Target, an HPt domain-containing protein from Polyporaceae (possibly a single domain of it): MAEAYFTQASTTFVDMDQAFEKKDLAKLSSLGHFLKGSSAALGVSAVQATCEHIQHYGALRDEEHGTDLTAEDALAKIAPLLKRVKREYEVAERWLKNWYKQNATPAEA

Starting binder, a nanobody of 115 residues: QVQLQESGGGLVQAGGSLRLSCAVSGITVSSAFMYWYRQAPGKQRELVAIITPRGTTVYADSAKGRFTISRDNTKNTVYLQMDNLKPEDTAVYYCNAVRGTSDYWGQGTQVTVSS

Predicted starting complex, target first:
């Protein structure tokens, strides 16, 4: 479970950067939705919450203010979230790897 | 190792223009997402403009139509051309480089727009 998440998150951040380069809001929304679900499954709540914002901004919706966004406004709002989510992920990754080292199941591993 | 040095700030009358420069050493500007941010007194730092590794540009609403981000890869320098300046553009402007999870900031340059 966790190893798949680490690979998925790493790949997703690369894909998000590429989608941002192309101004592909639909792809950004899809990637946000995907990583939100994976993060929820592992209880990684900070990454989950940030991915939800990326998902909604990529759908051209500002849920916080109840307004619709232009593509350019959505990209400007997503940019700092891409920085934030990667930082939140680093914290979560460190925590998860520490937890599994301490709680590894020797007989089953 | 990685250093970002902003320059080109100063005092300018409303309606005027300035060009900010961000000289970068230690990384290649085309390998990073390059940002301009600004911070007015008593306010939080806010995004102004982005240029991506492939040259795609994105602007905050406050900058659209007035500011232009660009870069010169041979000088390893990022620019912010600011036209039609307004008093509300008064702030310290910061250059920021992000590559992967590495995040580098300059010390900032003051822009003051008088009415």
């Amino acid at each position: 479970m966790a190893e798949a998440y680490f690979t998925q998150a790493s790949t997703t951040f690369v894909d998000m950067d590429q989608a941002f380069e192309k101004k592909d809001l639909a792809k950004l929304s899809s990637l946000g939705h995907f990583l939100k679900g994976s993060s929820a499954a592992l209880g990684v709540s900070a990454v989950q919450a940030t991915c939800e914002h990326i998902q909604h901004y990529g759908a051209l919706r500002d849920e916080e203010h109840g307004t619709d966004l232009t593509a350019e406004d959505a990209l400007a709002k997503i940019a700092p979230l891409l920085k934030r989510v990667k930082r939140e992920y680093e914290v979560a990754e460190r925590w998860l790897k520490n937890w599994y080292k301490q709680n590894a199941t020797p007989a089953e591993a | 190792q990685v250093q970002l040095q902003e320059s080109g700030g100063g005092l300018v009358q409303a309606g005027g223009s300035l060009r900010l420069s961000c000289a970068v050493s230690g990384i290649t500007v085309s390998s990073a997402f390059m940002y301009w941010y600004r911070q007015a007194p008593g306010k939080q730092r806010e995004l102004v403009a982005i240029i991506t590794p492939r040259g795609t540009t994105v602007y905050a609403d406050s900058a659209k139509g007035r500011f232009t981000i660009s870069r010169d890869n041979t000088k390893n320098t990022v620019y912010l051309q600011m036209d039609n300046l307004k008093p509300e553009d008064t702030a310290v402007y910061y250059c920021n480089a992000v590559r992967g999870t590495s995040d580098y900031w300059g010390q900032g340059t003051q822009v003051t727009v008088s009415s």

The site was mostly helical, with Asp17 to Lys23 of the target on one side and Thr70 to Glu90 on the other. In the starting design, binder residues from CDR1, CDR2 and the framework gathered around target Phe20, Leu75 and Ala76, while CDR2 also hydrogen-bonded to Glu21, Lys23 and Glu72. CDR3 faced the charged target residues Lys83, Arg87 and Glu90. Numbering is sequential along each chain and follows no antibody scheme.

All structures and effects described here came from computational prediction, and real binding may differ.

## Step 1: R54Q

Predicted affinity following R54Q, in CDR2, turned out far lower than that of the starting design. Binder Arg54 had rested against target Glu21 and hydrogen-bonded to it through the backbone. With glutamine, the binder could not be placed reliably on the target. The change removed a positive charge near an acidic residue, but glutamine could have made the same backbone bond, so the contacts did not explain the size of the loss. The starting design was retained.

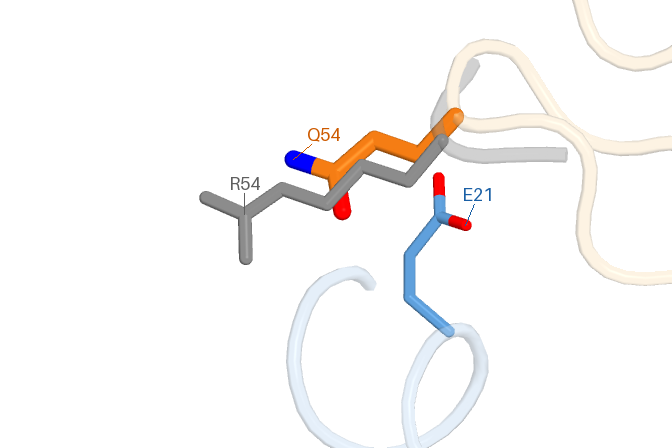
R54Q beside target Glu21, with the old side chain in gray, the new one in orange and target residues in blue. Dashes in these pictures mark polar contacts in a single prediction; only those that persist from model to model count as bonds in the text.

## Step 2: V58W

V58W, also in CDR2, probably bound far more loosely than the starting design, according to the prediction. Binder Val58 had nestled against target Phe20, Leu75 and Ala76, a hydrophobic patch suited to a small branched side chain. The tryptophan variant had no dependable binding pose, which suggested that the patch lacked room for an indole ring. Valine was kept.

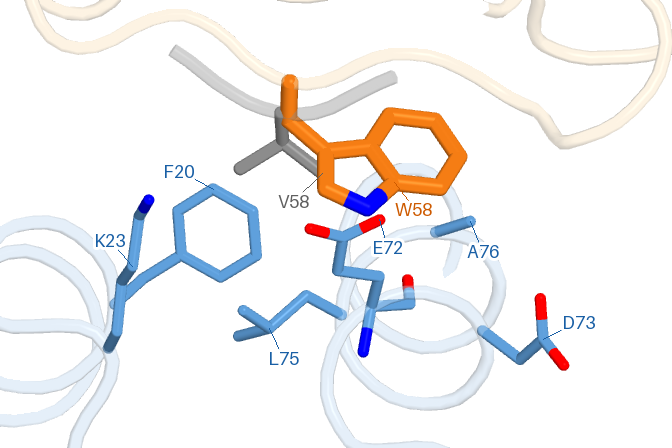
V58W with target Phe20, Lys23, Glu72, Asp73, Leu75 and Ala76.

## Step 3: F33W

The F33W variant's predicted grip on the target was far tighter than before. Binder Phe33, in CDR1, had lain against target Asp17 and Phe20, and tryptophan kept both partners. Elsewhere, binder Thr56 gained a hydrogen bond to target Glu21, Val58 reached target Glu72, and Thr101 reached target Lys86, while binder Ile50 lost contact with Phe20. The broader ring may have covered Phe20 more fully and settled the surrounding loops. This variant became the best design so far.

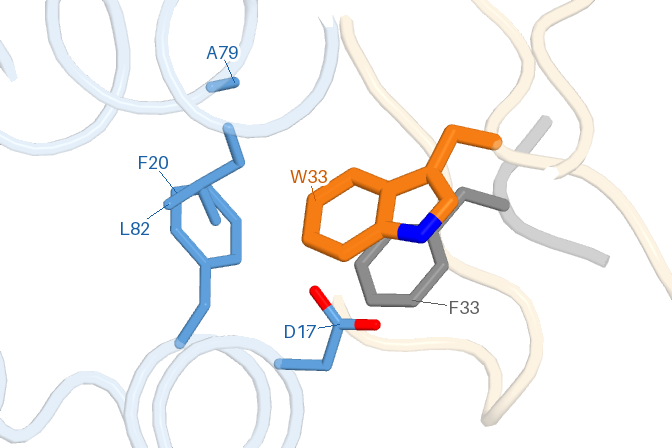
F33W with target Asp17, Phe20, Ala79 and Leu82.

## Step 4: G55Y

Modelled affinity following G55Y was lower than that of the best design so far. Binder Gly55, in CDR2, had only grazed target Glu21, and tyrosine found no lasting partner on the target. Glycine allows backbone angles that other residues adopt poorly, so the change may have strained the turn between binder Arg54 and Thr56, both of which held Glu21. It was not carried forward.

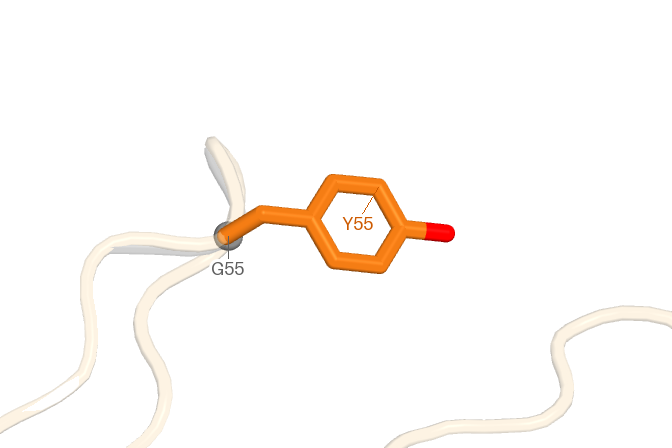
G55Y, with no target residue near enough to be drawn.

## Step 5: V58N

V58N was predicted to be probably far looser than the best design so far. Binder Val58 had by now been in contact with target Phe20, Glu72, Leu75 and Ala76. With asparagine the binder took up a different pose, in which residue 58 merely brushed target Leu25, Ala26, Leu60 and Ala71. A polar amide would be costly to bury in the original, largely nonpolar patch. Together with step 2, this suggested that the position needed a side chain both compact and hydrophobic, and valine stayed.

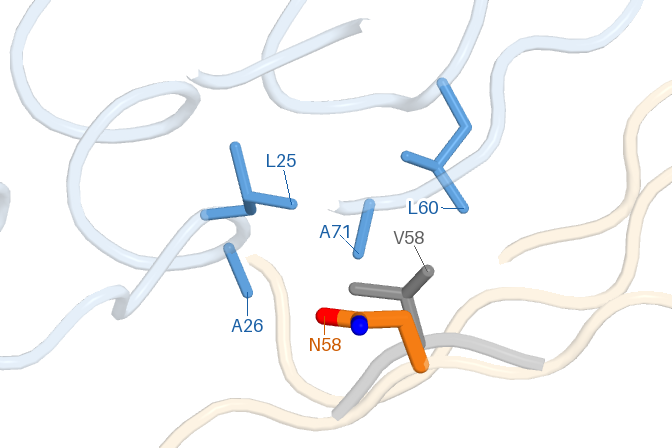
V58N with target Leu25, Ala26, Leu60 and Ala71, with the old binder laid onto the new pose.

## Step 6: V98F

The V98F variant's modelled hold on the target was tighter than before. Binder Val98, in CDR3, had touched target Lys83 alone, whereas phenylalanine extended to Lys86 and Arg87 as well. Lysine and arginine have long aliphatic stems that can lie against an aromatic ring, and their positive ends can interact favorably with its face, which plausibly accounted for the gain. The design carrying F33W and V98F became the best so far.

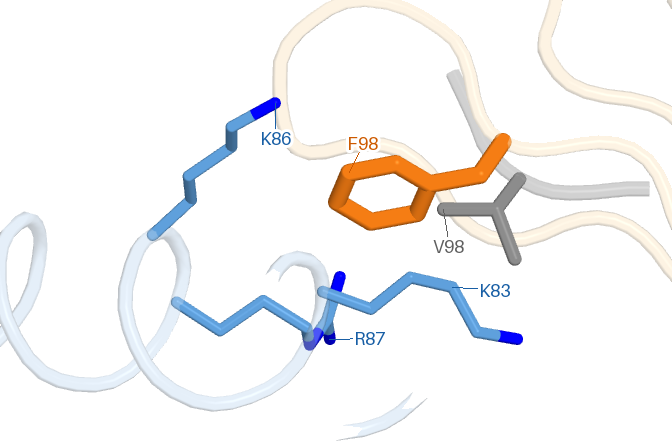
V98F with target Lys83, Lys86 and Arg87.

## Step 7: F98W

Computed affinity following F98W turned out far lower than that of the best design so far. Tryptophan still met target Lys83 and Arg87 but no longer lay against Lys86. Binder Thr101 also lost its contact with Lys86 and its backbone hydrogen bond to Arg87, and a new salt bridge from binder Asp103 to Arg87 did not compensate. The larger ring may have fitted poorly among the basic side chains and displaced the CDR3 tip. Phenylalanine was retained.

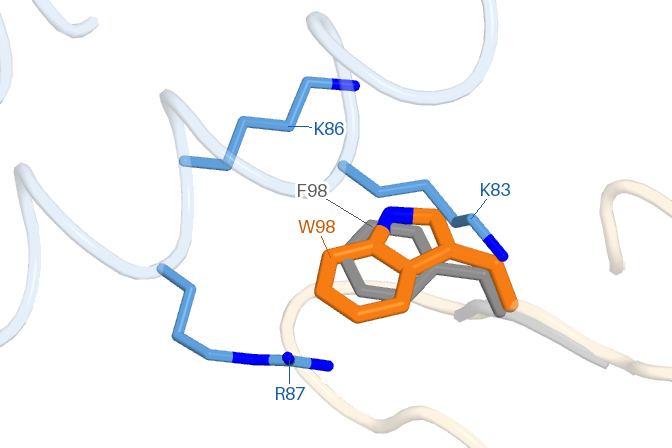
F98W with target Lys83, Lys86 and Arg87.

## Step 8: T57I

In predicted binding, T57I was probably indistinguishable from the best design so far. Binder Thr57, in CDR2, had bonded to target Lys23 through its backbone, and isoleucine did likewise. The threonine hydroxyl therefore seemed unnecessary for this contact. With nothing gained, the change was set aside.

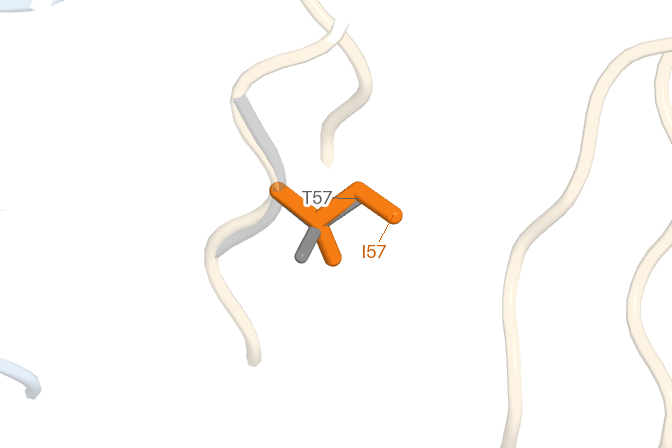
T57I, with no target residue within drawing range.

## Step 9: G100S

The G100S variant's expected grip was no tighter or looser than before. Binder Gly100, in CDR3, had made only glancing contact with target Lys86, and the same was true of serine. This edge of the interface apparently had room for a small polar side chain but offered it no useful partner. Glycine was left in place.

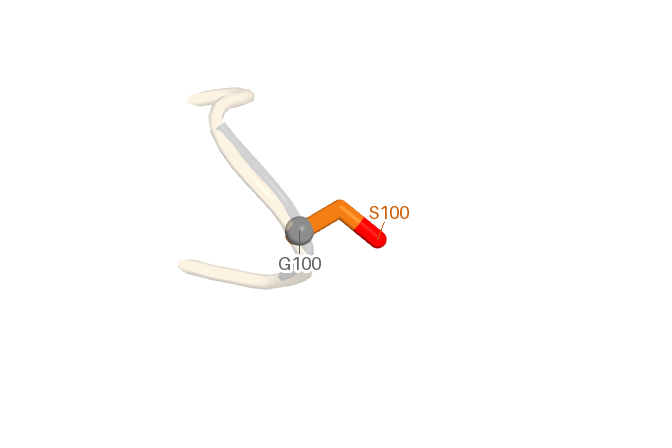
G100S, with no target residue close enough to appear.

## Step 10: R54Q

Predicted affinity following R54Q, now made in the design carrying F33W and V98F, was essentially unchanged. Like arginine, binder Gln54 rested against target Glu21 and hydrogen-bonded to it through the backbone. The contrast with step 1 suggested that the improved interface could tolerate a change that the starting one could not, although neither intervening change could be credited alone. Arginine was kept.

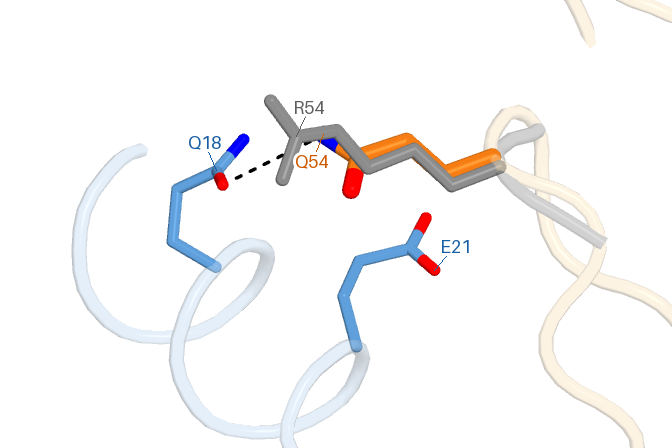
R54Q with target Gln18 and Glu21.

## Step 11: N96A

N96A, in CDR3, was probably looser in modelled binding than the best design so far. Binder Asn96 had accepted a hydrogen bond from target Lys83, whereas alanine made no persistent contact. Binder Ile50 also lost touch with target Ala79, while binder Asp103 gained a salt bridge to target Arg87. The likeliest cost was the removal of a polar partner for the lysine's charged end. The change was discarded.

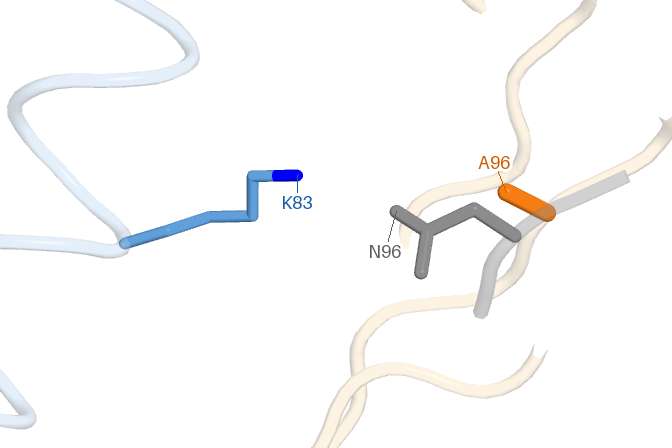
N96A with target Lys83.

## Step 12: P53N

The P53N variant's predicted grip was about the same as before. Both proline and asparagine at this CDR2 position only skimmed target Glu21. Binder Trp33 gained contact with target Leu82, and framework Leu47 with target Pro80, while binder Arg54 lost its backbone bond to Glu21 and Thr56 no longer leaned on target Lys23. These shifts may have offset one another, and proline was retained.

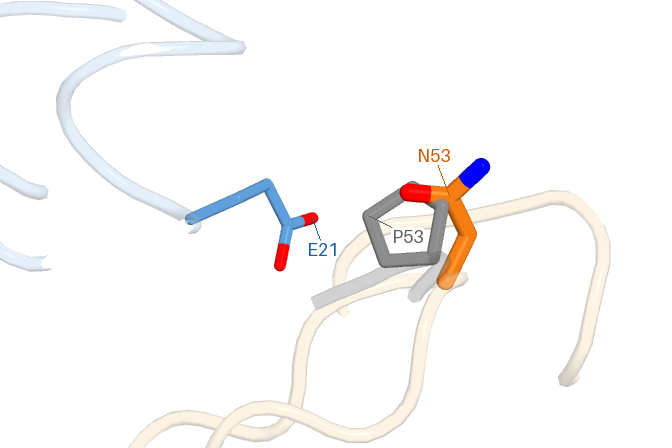
P53N with target Glu21.

## Step 13: D103Q

Computed affinity following D103Q was far lower than that of the best design so far. Binder Asp103, in CDR3, had formed a salt bridge with target Lys83 in that design. The neutral glutamine had no stable contact with the target, and the binder adopted a different pose. Because Asp103 paired with Lys83 or Arg87 across several designs, its negative charge probably helped anchor CDR3 on this basic surface. Aspartate was kept.

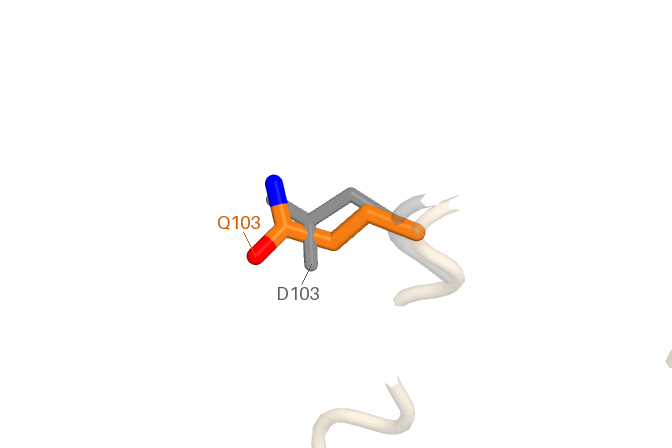
D103Q, with the old binder laid onto the new pose and no target residue near enough to be drawn.

## Step 14: S102K

S102K was predicted to be probably on a par with the best design so far. Binder Ser102, in CDR3, had lightly touched target Arg87, and lysine made no sustained contact. Binder Thr101 lost its backbone bond to Arg87, while Asp103 gained a salt bridge to it. The lysine may have pointed into solvent, avoiding the nearby positive charge. The change was not adopted.

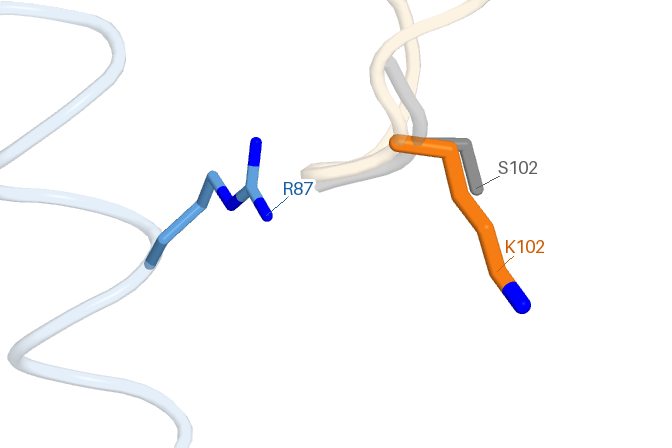
S102K with target Arg87.

## Step 15: R54H

The R54H variant's modelled hold was neither tighter nor looser than before. Binder His54 preserved arginine's packing and backbone bond with target Glu21 and added a further hydrogen bond to it. Such a bond may be worth little where it competes with water. As in step 10, the arginine side chain appeared replaceable in this background, but the best design so far stayed as it was.

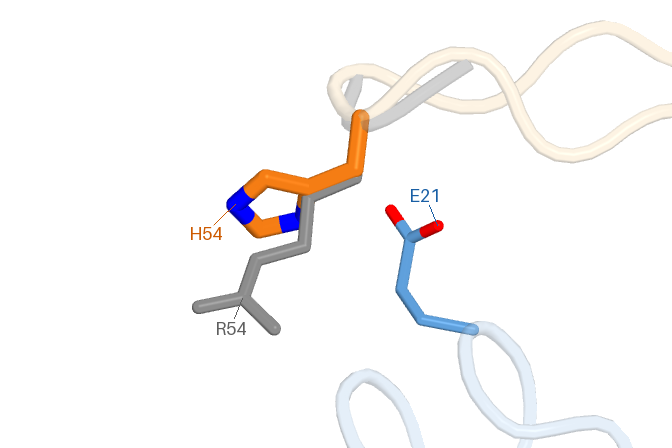
R54H with target Glu21.

## Step 16: Y35W

Expected affinity following Y35W, in CDR1, turned out about the same. Binder Tyr35 had lain against target Lys83, and tryptophan also covered target Ala79 and Pro80. Binder Asp103 gained packing against Lys83, but binder Ile50 lost its contact with Ala79. The larger ring may thus have taken over surface from a neighbor with little net benefit. Tyrosine was retained.

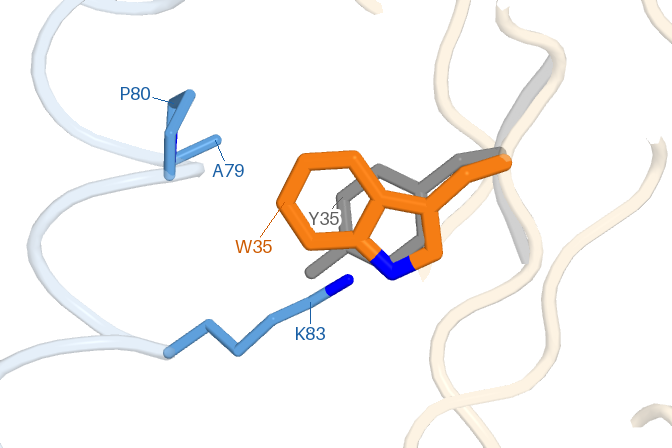
Y35W with target Ala79, Pro80 and Lys83.

## Step 17: N96D

N96D was probably indistinguishable in predicted binding from the best design so far. The hydrogen bond from binder Asn96 to target Lys83 became a salt bridge, and binder Asp103 gained packing against the same lysine. Since Asp103 already supplied a countercharge, another may have added little. Read alongside step 11, the result suggested that position 96 needed a polar partner for Lys83, whether charged or neutral. Asparagine was kept.

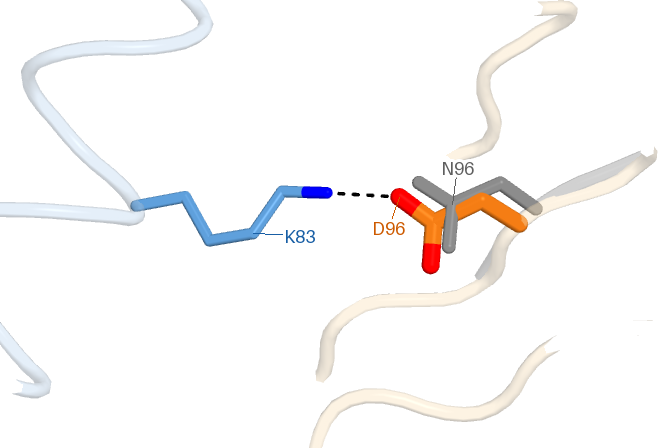
N96D with target Lys83.

## The resulting design and the target's preferences

The best design overall carried F33W and V98F. It was predicted to bind far more tightly than the starting nanobody, and its interface was modelled with confidence.

Final sequence: QVQLQESGGGLVQAGGSLRLSCAVSGITVSSAWMYWYRQAPGKQRELVAIITPRGTTVYADSAKGRFTISRDNTKNTVYLQMDNLKPEDTAVYYCNAFRGTSDYWGQGTQVTVSS

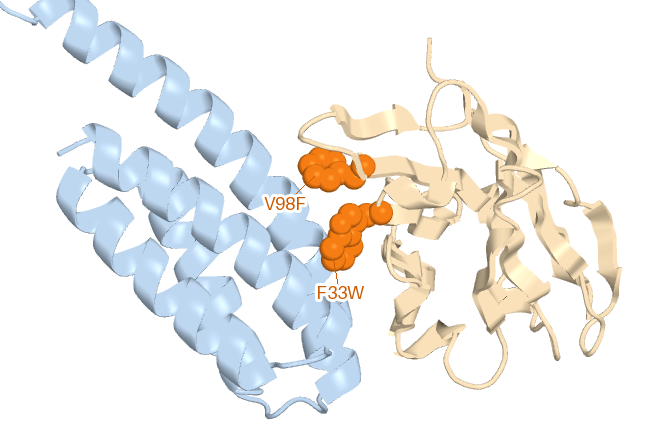
The whole final complex, with the target in pale blue, the binder in pale orange and the side chains that differ from the start as orange spheres.

Around target Phe20, the predictions favored a large aromatic at binder position 33, where tryptophan outperformed phenylalanine, and a compact hydrophobic residue at position 58, where valine also met Leu75 and Ala76. Target Glu21, Lys23 and Glu72 were held by CDR2, in good part through backbone bonds. Once the interface had improved, the substitutions tried at binder positions 53, 54 and 57 made little difference, while position 55 did better as glycine.

On the basic surface formed by target Lys83, Lys86 and Arg87, the predictions favored phenylalanine at binder position 98, a negative charge at 103, and asparagine or aspartate at 96. Either tyrosine or tryptophan served at 35, and the changes tried at 100 and 102 were tolerated. Binder Thr101 linked this region to target Glu90 but was never varied.

The predictions argued against bulk or polarity at binder position 58, a large side chain at 55, enlarging 98 to tryptophan, and removing the polar or charged partners of target Lys83. Added contacts alone did not reliably raise predicted affinity, and the gains came from aromatic rings sized to the surface they faced.